Side-chain substitutions in a minibinder against an ArsR-type protein

The target was an HTH arsR-type domain-containing protein from Alphaproteobacteria. Its binding site was a largely helical, nonpolar surface bordered by charged side chains.

Target sequence: MTPLSKDFAPLALEATELLKALAHPERLIICCQLRDTEMSVGDIETTLGIKQPRLSRELSKLRDTGLVQTRRESKLVFYTLSDKPRVREMVDAVCAVMLGKTAPKTGGEAGSPKLKPNRPGGYGVFARTGS

Starting sequence of the 70-residue binder: MSIRERIIRRAQNYVEDAKKKYGPRAFAEVLALFEEEDEEEEEDEEEELITYLLKSVLAALLLAFLFSAN

Predicted structure:
């Protein structure tokens, strides 16, 4: 006779592990950016302003926890958000709260699906200037 | 207001809403799940505050997830 609470505890632990990996501002910003596009290490560095060797350390932590995945193309390694729906759901929620995404508005560009070109500079302005 | 101050304000508002919705005791119990040692990271006091607020937001989100799963 096993209570349903035992099945609930592993689910809570899994969610907690994923959320713990997001509990660092730079890792959060990386995941938020990766929701919309695939990025090489160089793209992440230039777009988000996160310098080496710290960037490699944060990417390794994200990879080890399963929040991001990689693919290799020639000499480059590209990062994307994990394909697991739970990861995307959690990242979406945290990014909306912390970074002020306007997802609740009804003014989305529903009529124009755009392939996401790499565009440096957009998100790199977060908290990098001396306050 | 700086971007950092905006992030802090939004986190505080979200956390206050979660404490009101689920109760401050339930929030504290879930927040404790995030109170692990970050021994290898050296952070200044501002980064520690933002990390703590981020953990608080994550606790609020975990509560919302658990409530939704029930």
């Amino acid at each position: 006779m096993t209570p349903l609470s035992k099945d609930f505890a592993p689910l809570a632990l899994e969610a907690t592990e994923l959320l713990k990996a997001l509990a660092h501002p730079e890792r959060l910003i990386i995941c938020c950016q990766l929701r919309d596009t695939e990025m090489s290490v160089g793209d992440i560095e230039t777009t988000l302003g996160i310098k080496q060797p710290r960037l490699s350390r944060e990417l390794s932590k994200l990879r080890d926890t399963g929040l991001v995945q990689t693919r290799r193309e020639s000499k480059l390694v590209f990062y994307t958000l994990s394909d697991k729906p739970r990861v995307r759901e959690m990242v979406d929620a945290v990014c909306a709260v912390m970074l002020g995404k306007t997802a609740p508005k009804t003014g989305g560009e529903a009529g124009s699906p755009k392939l996401k070109p790499n565009r440096p500079g957009g998100y790199g302005v977060f908290a990098r200037t001396g306050s | 207001m700086s971007i950092r101050e905006r992030i802090i304000r939004r986190a505080q508002n979200y956390v206050e809403d979660a404490k009101k919705k689920y109760g401050p005791r339930a929030f504290a119990e879930v927040l404790a799940l995030f109170e692990e040692e970050d021994e290898e990271e050296e952070e200044d006091e501002e980064e520690e505050l933002i990390t703590y607020l981020l953990k608080s937001v994550l606790a609020a989100l975990l509560l919302a997830f658990l409530f939704s799963a029930n």

The binder's third helix lay across target Leu19, Ala23, Val94 and Met98 and extended toward Phe8. Its first helix met target Val97 and Met98, its second met Leu19 and Lys20, and an acidic loop faced Arg54 and Arg57. All structures and changes in binding described here came from computation, not experiment. Each candidate was compared with the parent sequence, the best design up to that point.

The first candidate was F34I+E48R. Binder Phe34, in the second helix, had rested on target Leu19 and Lys20, while Glu48 had no lasting partner. The pair was predicted to destabilize the complex. Ile34 only grazed target Thr16 and Lys20, suggesting that it lacked the ring's reach, although the charge reversal may also have contributed.

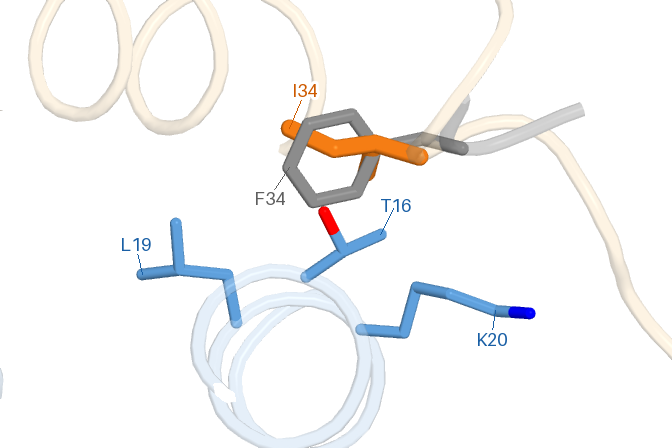
F34I beside target Thr16, Leu19 and Lys20, with the old side chain gray, the new one orange and target residues blue. Throughout, dashed lines are the polar contacts of just the one model drawn; a bond that most other predictions lack is treated as absent in the text.

In R10K+L61I, the binder residues replaced were Arg10, which hydrogen-bonded to the backbone of target Ala96 and Val97, and Leu61, which lay against target Ala93 and Val94. The substitutions were predicted to be tolerated, without gain, and were not kept. Ile61 retained both partners, whereas Lys10 made no steady contact, so the hydrogen bonds appeared dispensable.

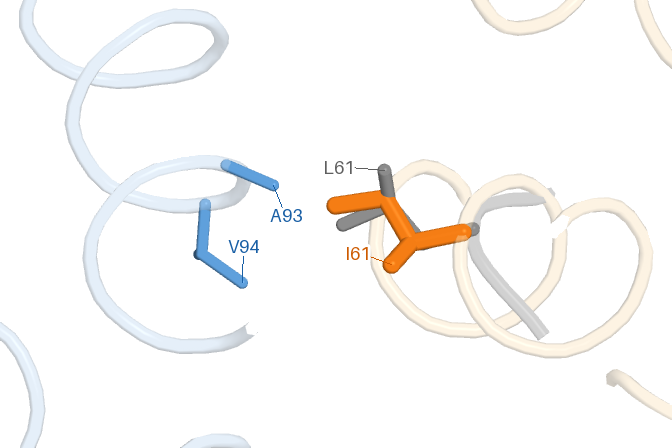
L61I with target Ala93 and Val94.

A11L+L61I combined the same isoleucine with a substitution at binder Ala11, which sat against target Met98 from the first helix. The predicted effect was negative. The binder could no longer be placed reliably. Since L61I had been tolerated in another pairing, crowding by the larger Leu11 was the likelier cause.

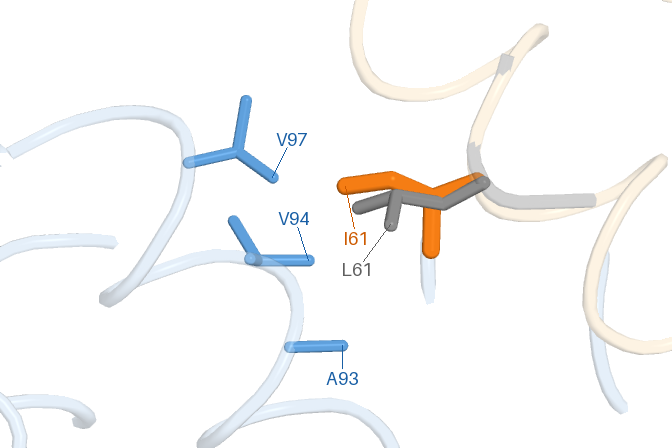
L61I near target Ala93, Val94 and Val97.

E43H+V57H altered binder Glu43, a loop residue that brushed target His24, and Val57, which packed against target Val97 and Met98. The modelled interaction became much weaker. No dependable binding arrangement emerged, plausibly because a bulkier, polar histidine suited the valine's nonpolar surroundings poorly.

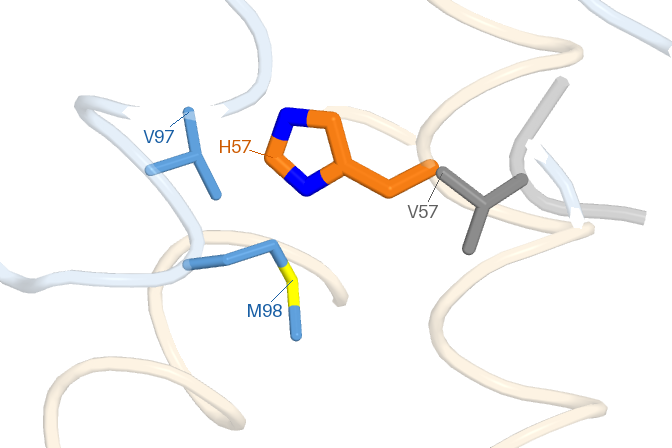
V57H with target Val97 and Met98.

R10M exchanged the binder arginine that bonded to the backbone of target Ala96 and Val97 for a nonpolar chain. The predicted effect was neutral, and the parent sequence stood. Met10 settled on target Val97 and Met98 as the binder shifted, and contacts gained elsewhere may have offset those lost.

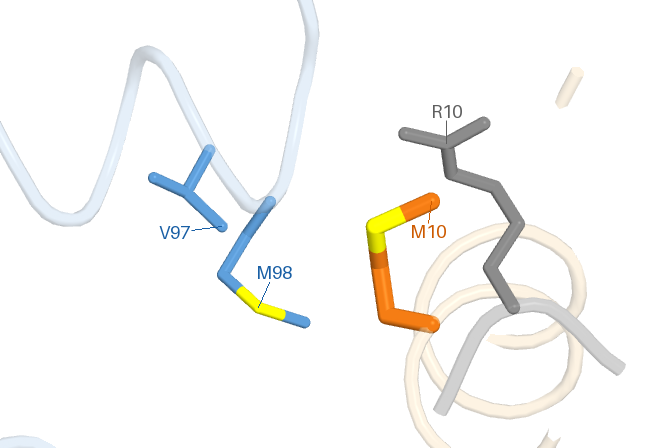
R10M near target Val97 and Met98, with the old binder overlaid on the new pose.

E47D shortened a binder loop residue that had only skimmed target Arg54. It was predicted to stabilize the complex and entered the parent sequence. Asp47 had no steady partner, but binder Asp44 now formed a salt bridge with Arg54. The benefit may therefore have been indirect, arising from a rearranged loop.

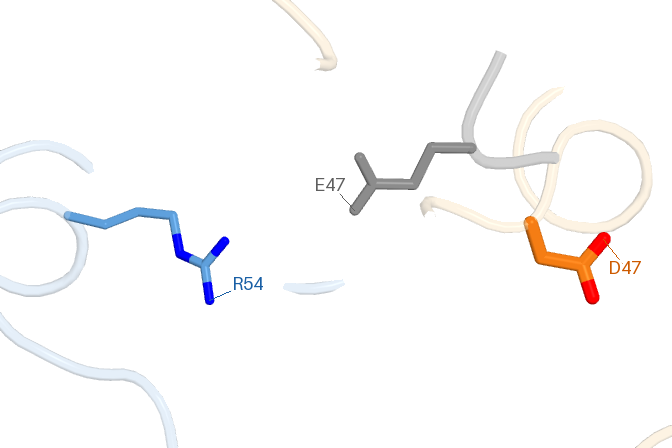
E47D and target Arg54.

T51I+F65I changed the third helix, where Thr51 lightly touched target Pro25 and Phe65 now lay on target Met90. This candidate underperformed in silico. The isoleucines packed against those same partners, but the binder moved, losing the Asp44 salt bridge and the hydrogen bond from Arg10 to target Val97. That movement may have outweighed any local gain.

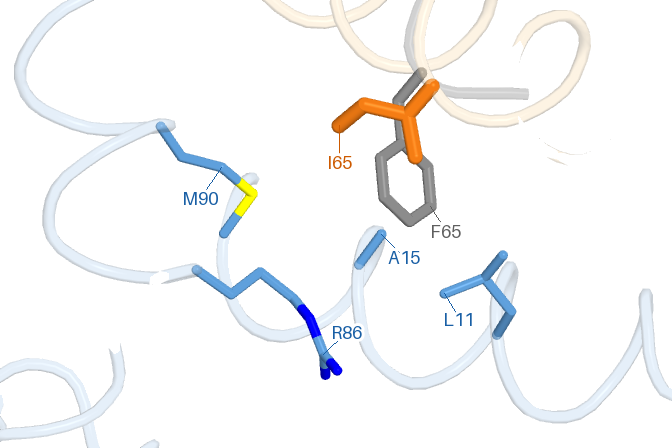
F65I among target Leu11, Ala15, Arg86 and Met90.

E43Y+L54Q replaced binder Glu43, by then without a stable contact, and Leu54, which nestled among target Ala23, His24, Pro25, Leu28 and Met98. The pair was predicted to be severely damaging. The binder's position became uncertain, probably because burying a polar amide in a mostly nonpolar pocket costs hydrogen bonds to water.

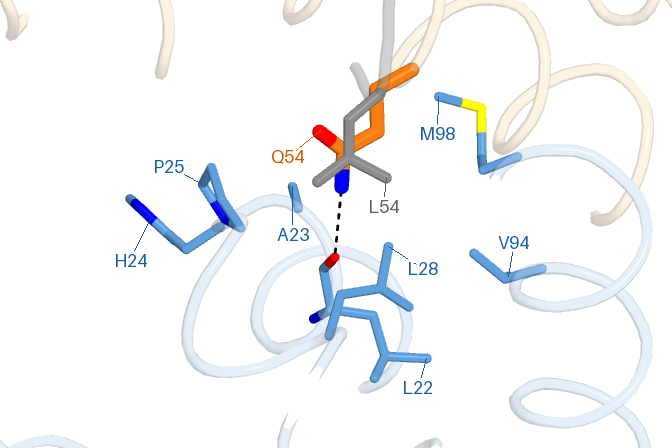
L54Q with nearby target residues, including Ala23, Pro25, Leu28 and Met98.

D44G+A69L involved binder Asp44, the partner of target Arg54, and Ala69, which made no steady contact from the end of the third helix. The modelled interaction became stronger, and both substitutions were carried forward. The salt bridge disappeared, but in a shifted pose Leu69 reached target Phe8 and Leu11, and binder Phe65 also met Leu11. Added nonpolar burial was a plausible cause, though a more flexible loop could also have helped.

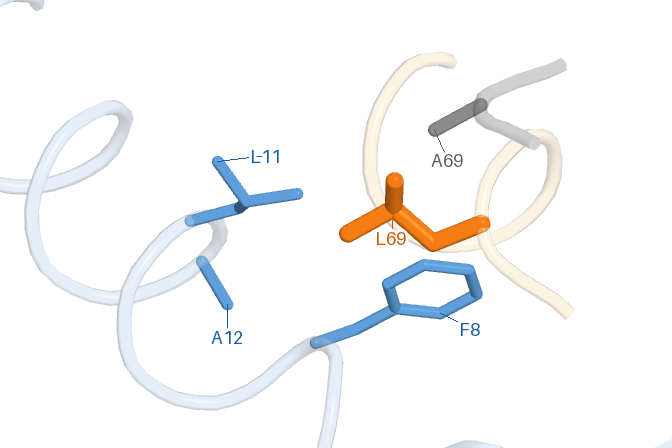
A69L with target Phe8, Leu11 and Ala12.

F34Y added a hydroxyl to the binder ring lying on target Leu19 and Lys20. The predicted effect was strongly negative. Tyr34 kept both neighbours, but the binder shifted and its Phe65 lost target Leu11. The hydroxyl may have been hard to accommodate, although the contacts did not explain so large a penalty.

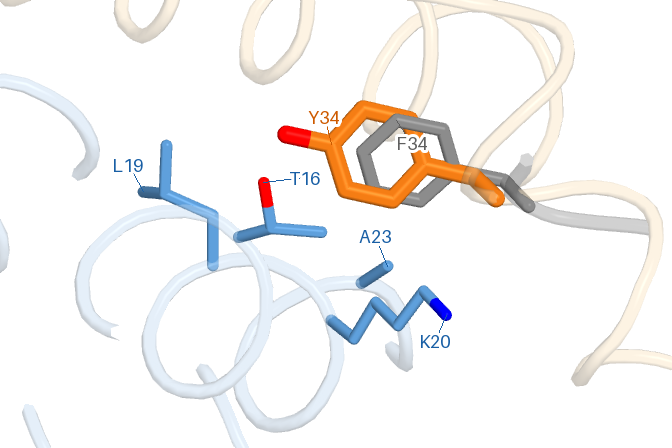
F34Y beside target Thr16, Leu19, Lys20 and Ala23.

R10N shortened binder Arg10, which at this stage leaned on target Val97 and Gly100. It was predicted to be tolerated but was not adopted. Asn10 scarcely reached either residue, again suggesting that this position contributed little.

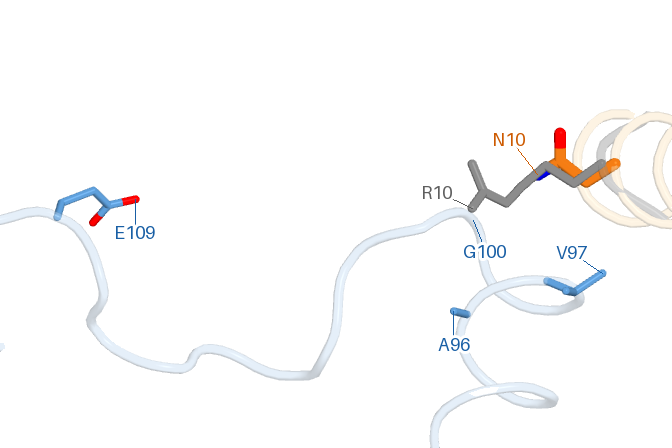
R10N with target Ala96, Val97, Gly100 and Glu109.

F34I+L58M replaced binder Phe34, on target Leu19 and Lys20, together with Leu58, which contacted target Leu19, Leu22, Ala23 and Val94. The candidate was predicted to destabilize the complex. Met58 kept the leucine's partners, while Ile34 made only glancing contacts. Poorer packing at position 34 was a possible cause, but the pair could not separate the two effects.

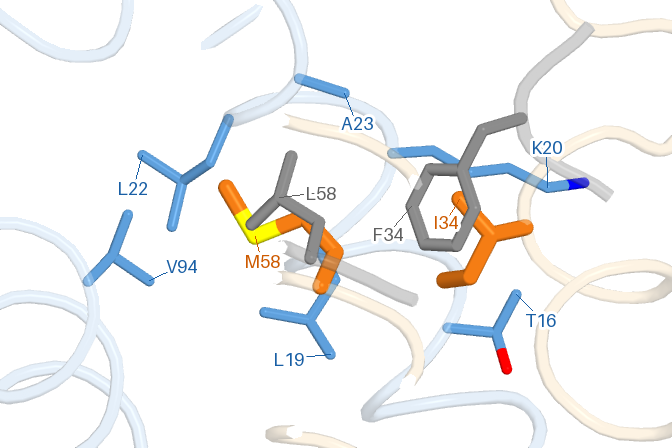
F34I+L58M among target Thr16, Leu19, Lys20, Leu22, Ala23 and Val94.

L61I+N70Q changed binder Leu61, on target Ala93 and Val94, and the terminal Asn70, which had no regular partner. It outperformed the parent sequence in silico and replaced it. Ile61 added target Leu19 to its contacts, and Gln70 brushed target Phe8. Elsewhere, binder Ile7 traded target Leu99 for Val125, and binder Asp47 met target Thr129. Since earlier pairs containing L61I had brought no gain, isoleucine alone could not be credited.

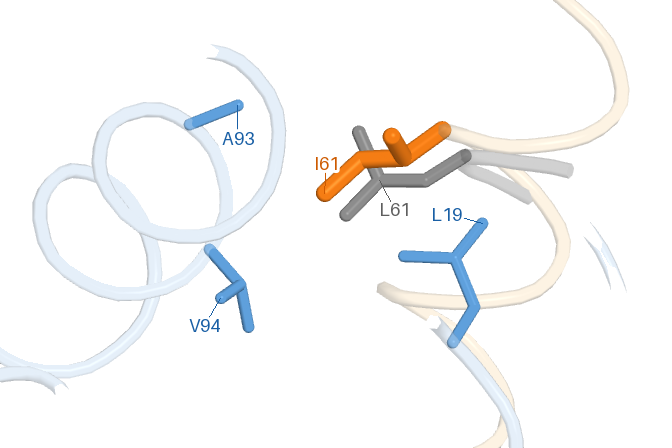
L61I with target Leu19, Ala93 and Val94.

L54A cut back the binder leucine seated among target Ala23, His24, Pro25, Leu28 and Met98. It was predicted to destabilize the complex greatly. No reliable pose remained. A methyl group presumably left the pocket unfilled, and this single substitution marked Leu54 as a likely anchor.

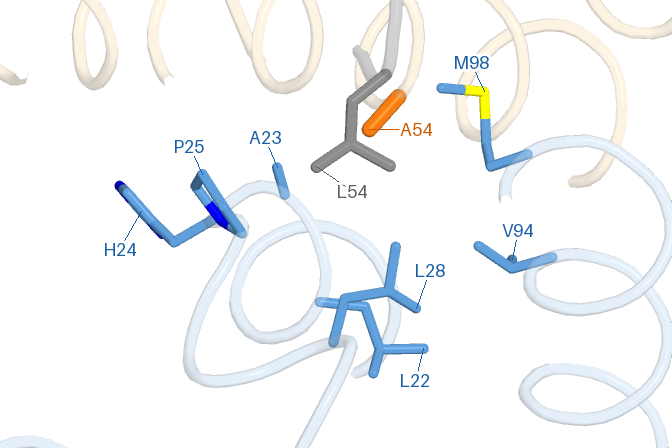
L54A amid target residues including Ala23, His24, Pro25, Leu28 and Met98.

L66F enlarged a third-helix residue that rested on target Ala12. The modelled interaction was essentially unchanged, and leucine stayed. Phe66 packed on the same alanine, so the ring apparently found little extra surface to cover.

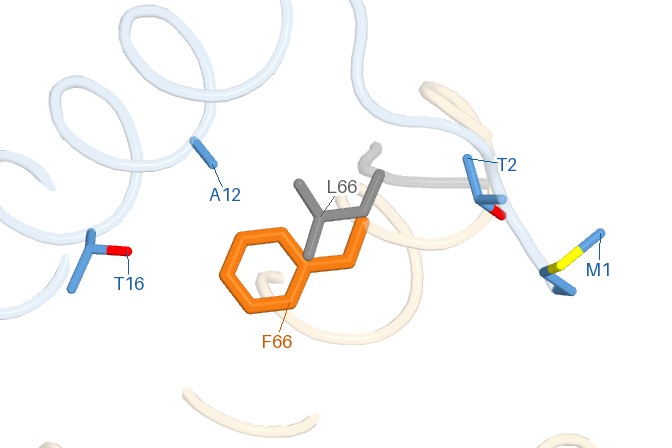
L66F near target Met1, Thr2, Ala12 and Thr16.

L33A trimmed a second-helix residue in marginal contact with target Thr16 and Lys20. The predicted effect was neutral, leaving the parent sequence in place. Ala33 still grazed Lys20. Unlike Leu54, this binder leucine seemed too peripheral for its size to matter.

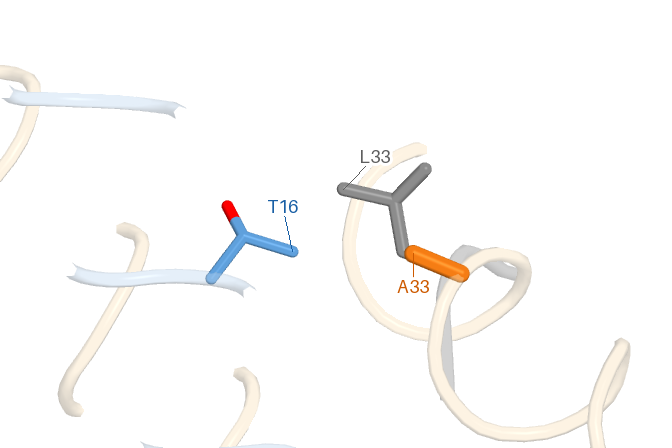
L33A and target Thr16.

L58M, now alone, replaced the binder leucine touching target Leu19, Leu22, Ala23 and Val94. It was predicted to be damaging. Met58 reached all the same residues, although binder Asp47 lost target Thr129. The longer, flexible chain may have fitted less well or cost more to immobilize. The earlier result for F34I+L58M therefore need not have come from Ile34.

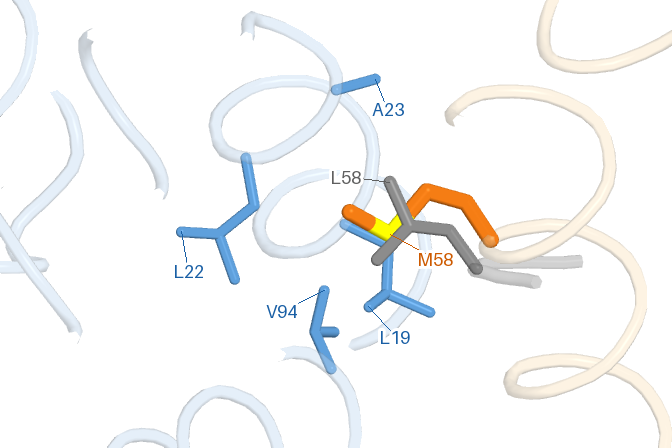
L58M with target Leu19, Leu22, Ala23 and Val94.

L58V put a shorter, branched side chain in place of that leucine, amid target Leu19, Leu22, Ala23 and Val94. It was predicted to be advantageous and was kept. Val58 gave up Leu22 but held the other partners, so added contacts did not explain the gain. Taken with the methionine result, this suggested that a compact residue let the helix seat more comfortably.

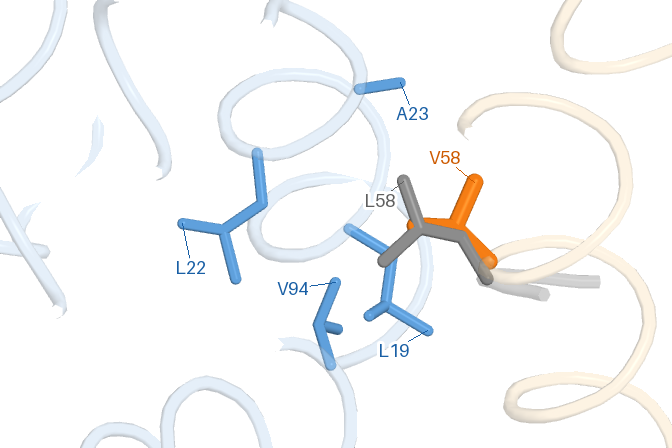
L58V with target Leu19, Leu22, Ala23 and Val94.

The best design overall thus carried D44G+E47D+L58V+L61I+A69L+N70Q. It far outperformed the starting design in silico, and its interface was predicted with confidence.

Final sequence: MSIRERIIRRAQNYVEDAKKKYGPRAFAEVLALFEEEDEEEEEGEEDELITYLLKSVVAAILLAFLFSLQ

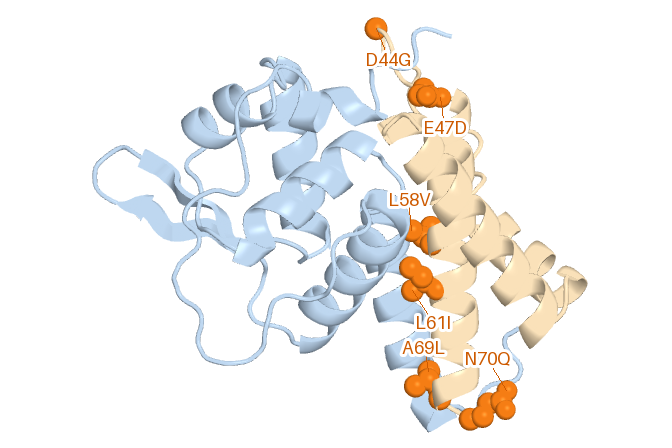
The final complex, with the target pale blue, the binder pale orange and side chains that differ from the start as orange spheres.

For this target, the predictions favored a closely fitted nonpolar face on the binder's third helix. Its core comprised leucine at position 54 in the pocket by target Pro25 and Leu28, valine at 57 against target Val97 and Met98, and a compact valine at 58 between target Leu19 and Val94. Binder Ile61, Leu62 and Phe65 continued this face, and Leu69 extended it to target Phe8 and Leu11. On the second helix, phenylalanine was preferred at 34. Aspartate was favored at 47 in the loop, where binder Glu36 and Glu40 paired with target Lys20 and Arg57, while binder positions 10, 33 and 66 accepted the alternatives tried.

The predictions disfavored alanine at binder position 54, methionine at 58 and tyrosine at 34. On the less certain evidence of paired substitutions, they also argued against polar residues at 54 and 57, added bulk at 11, and isoleucine in place of the rings at 34 and 65.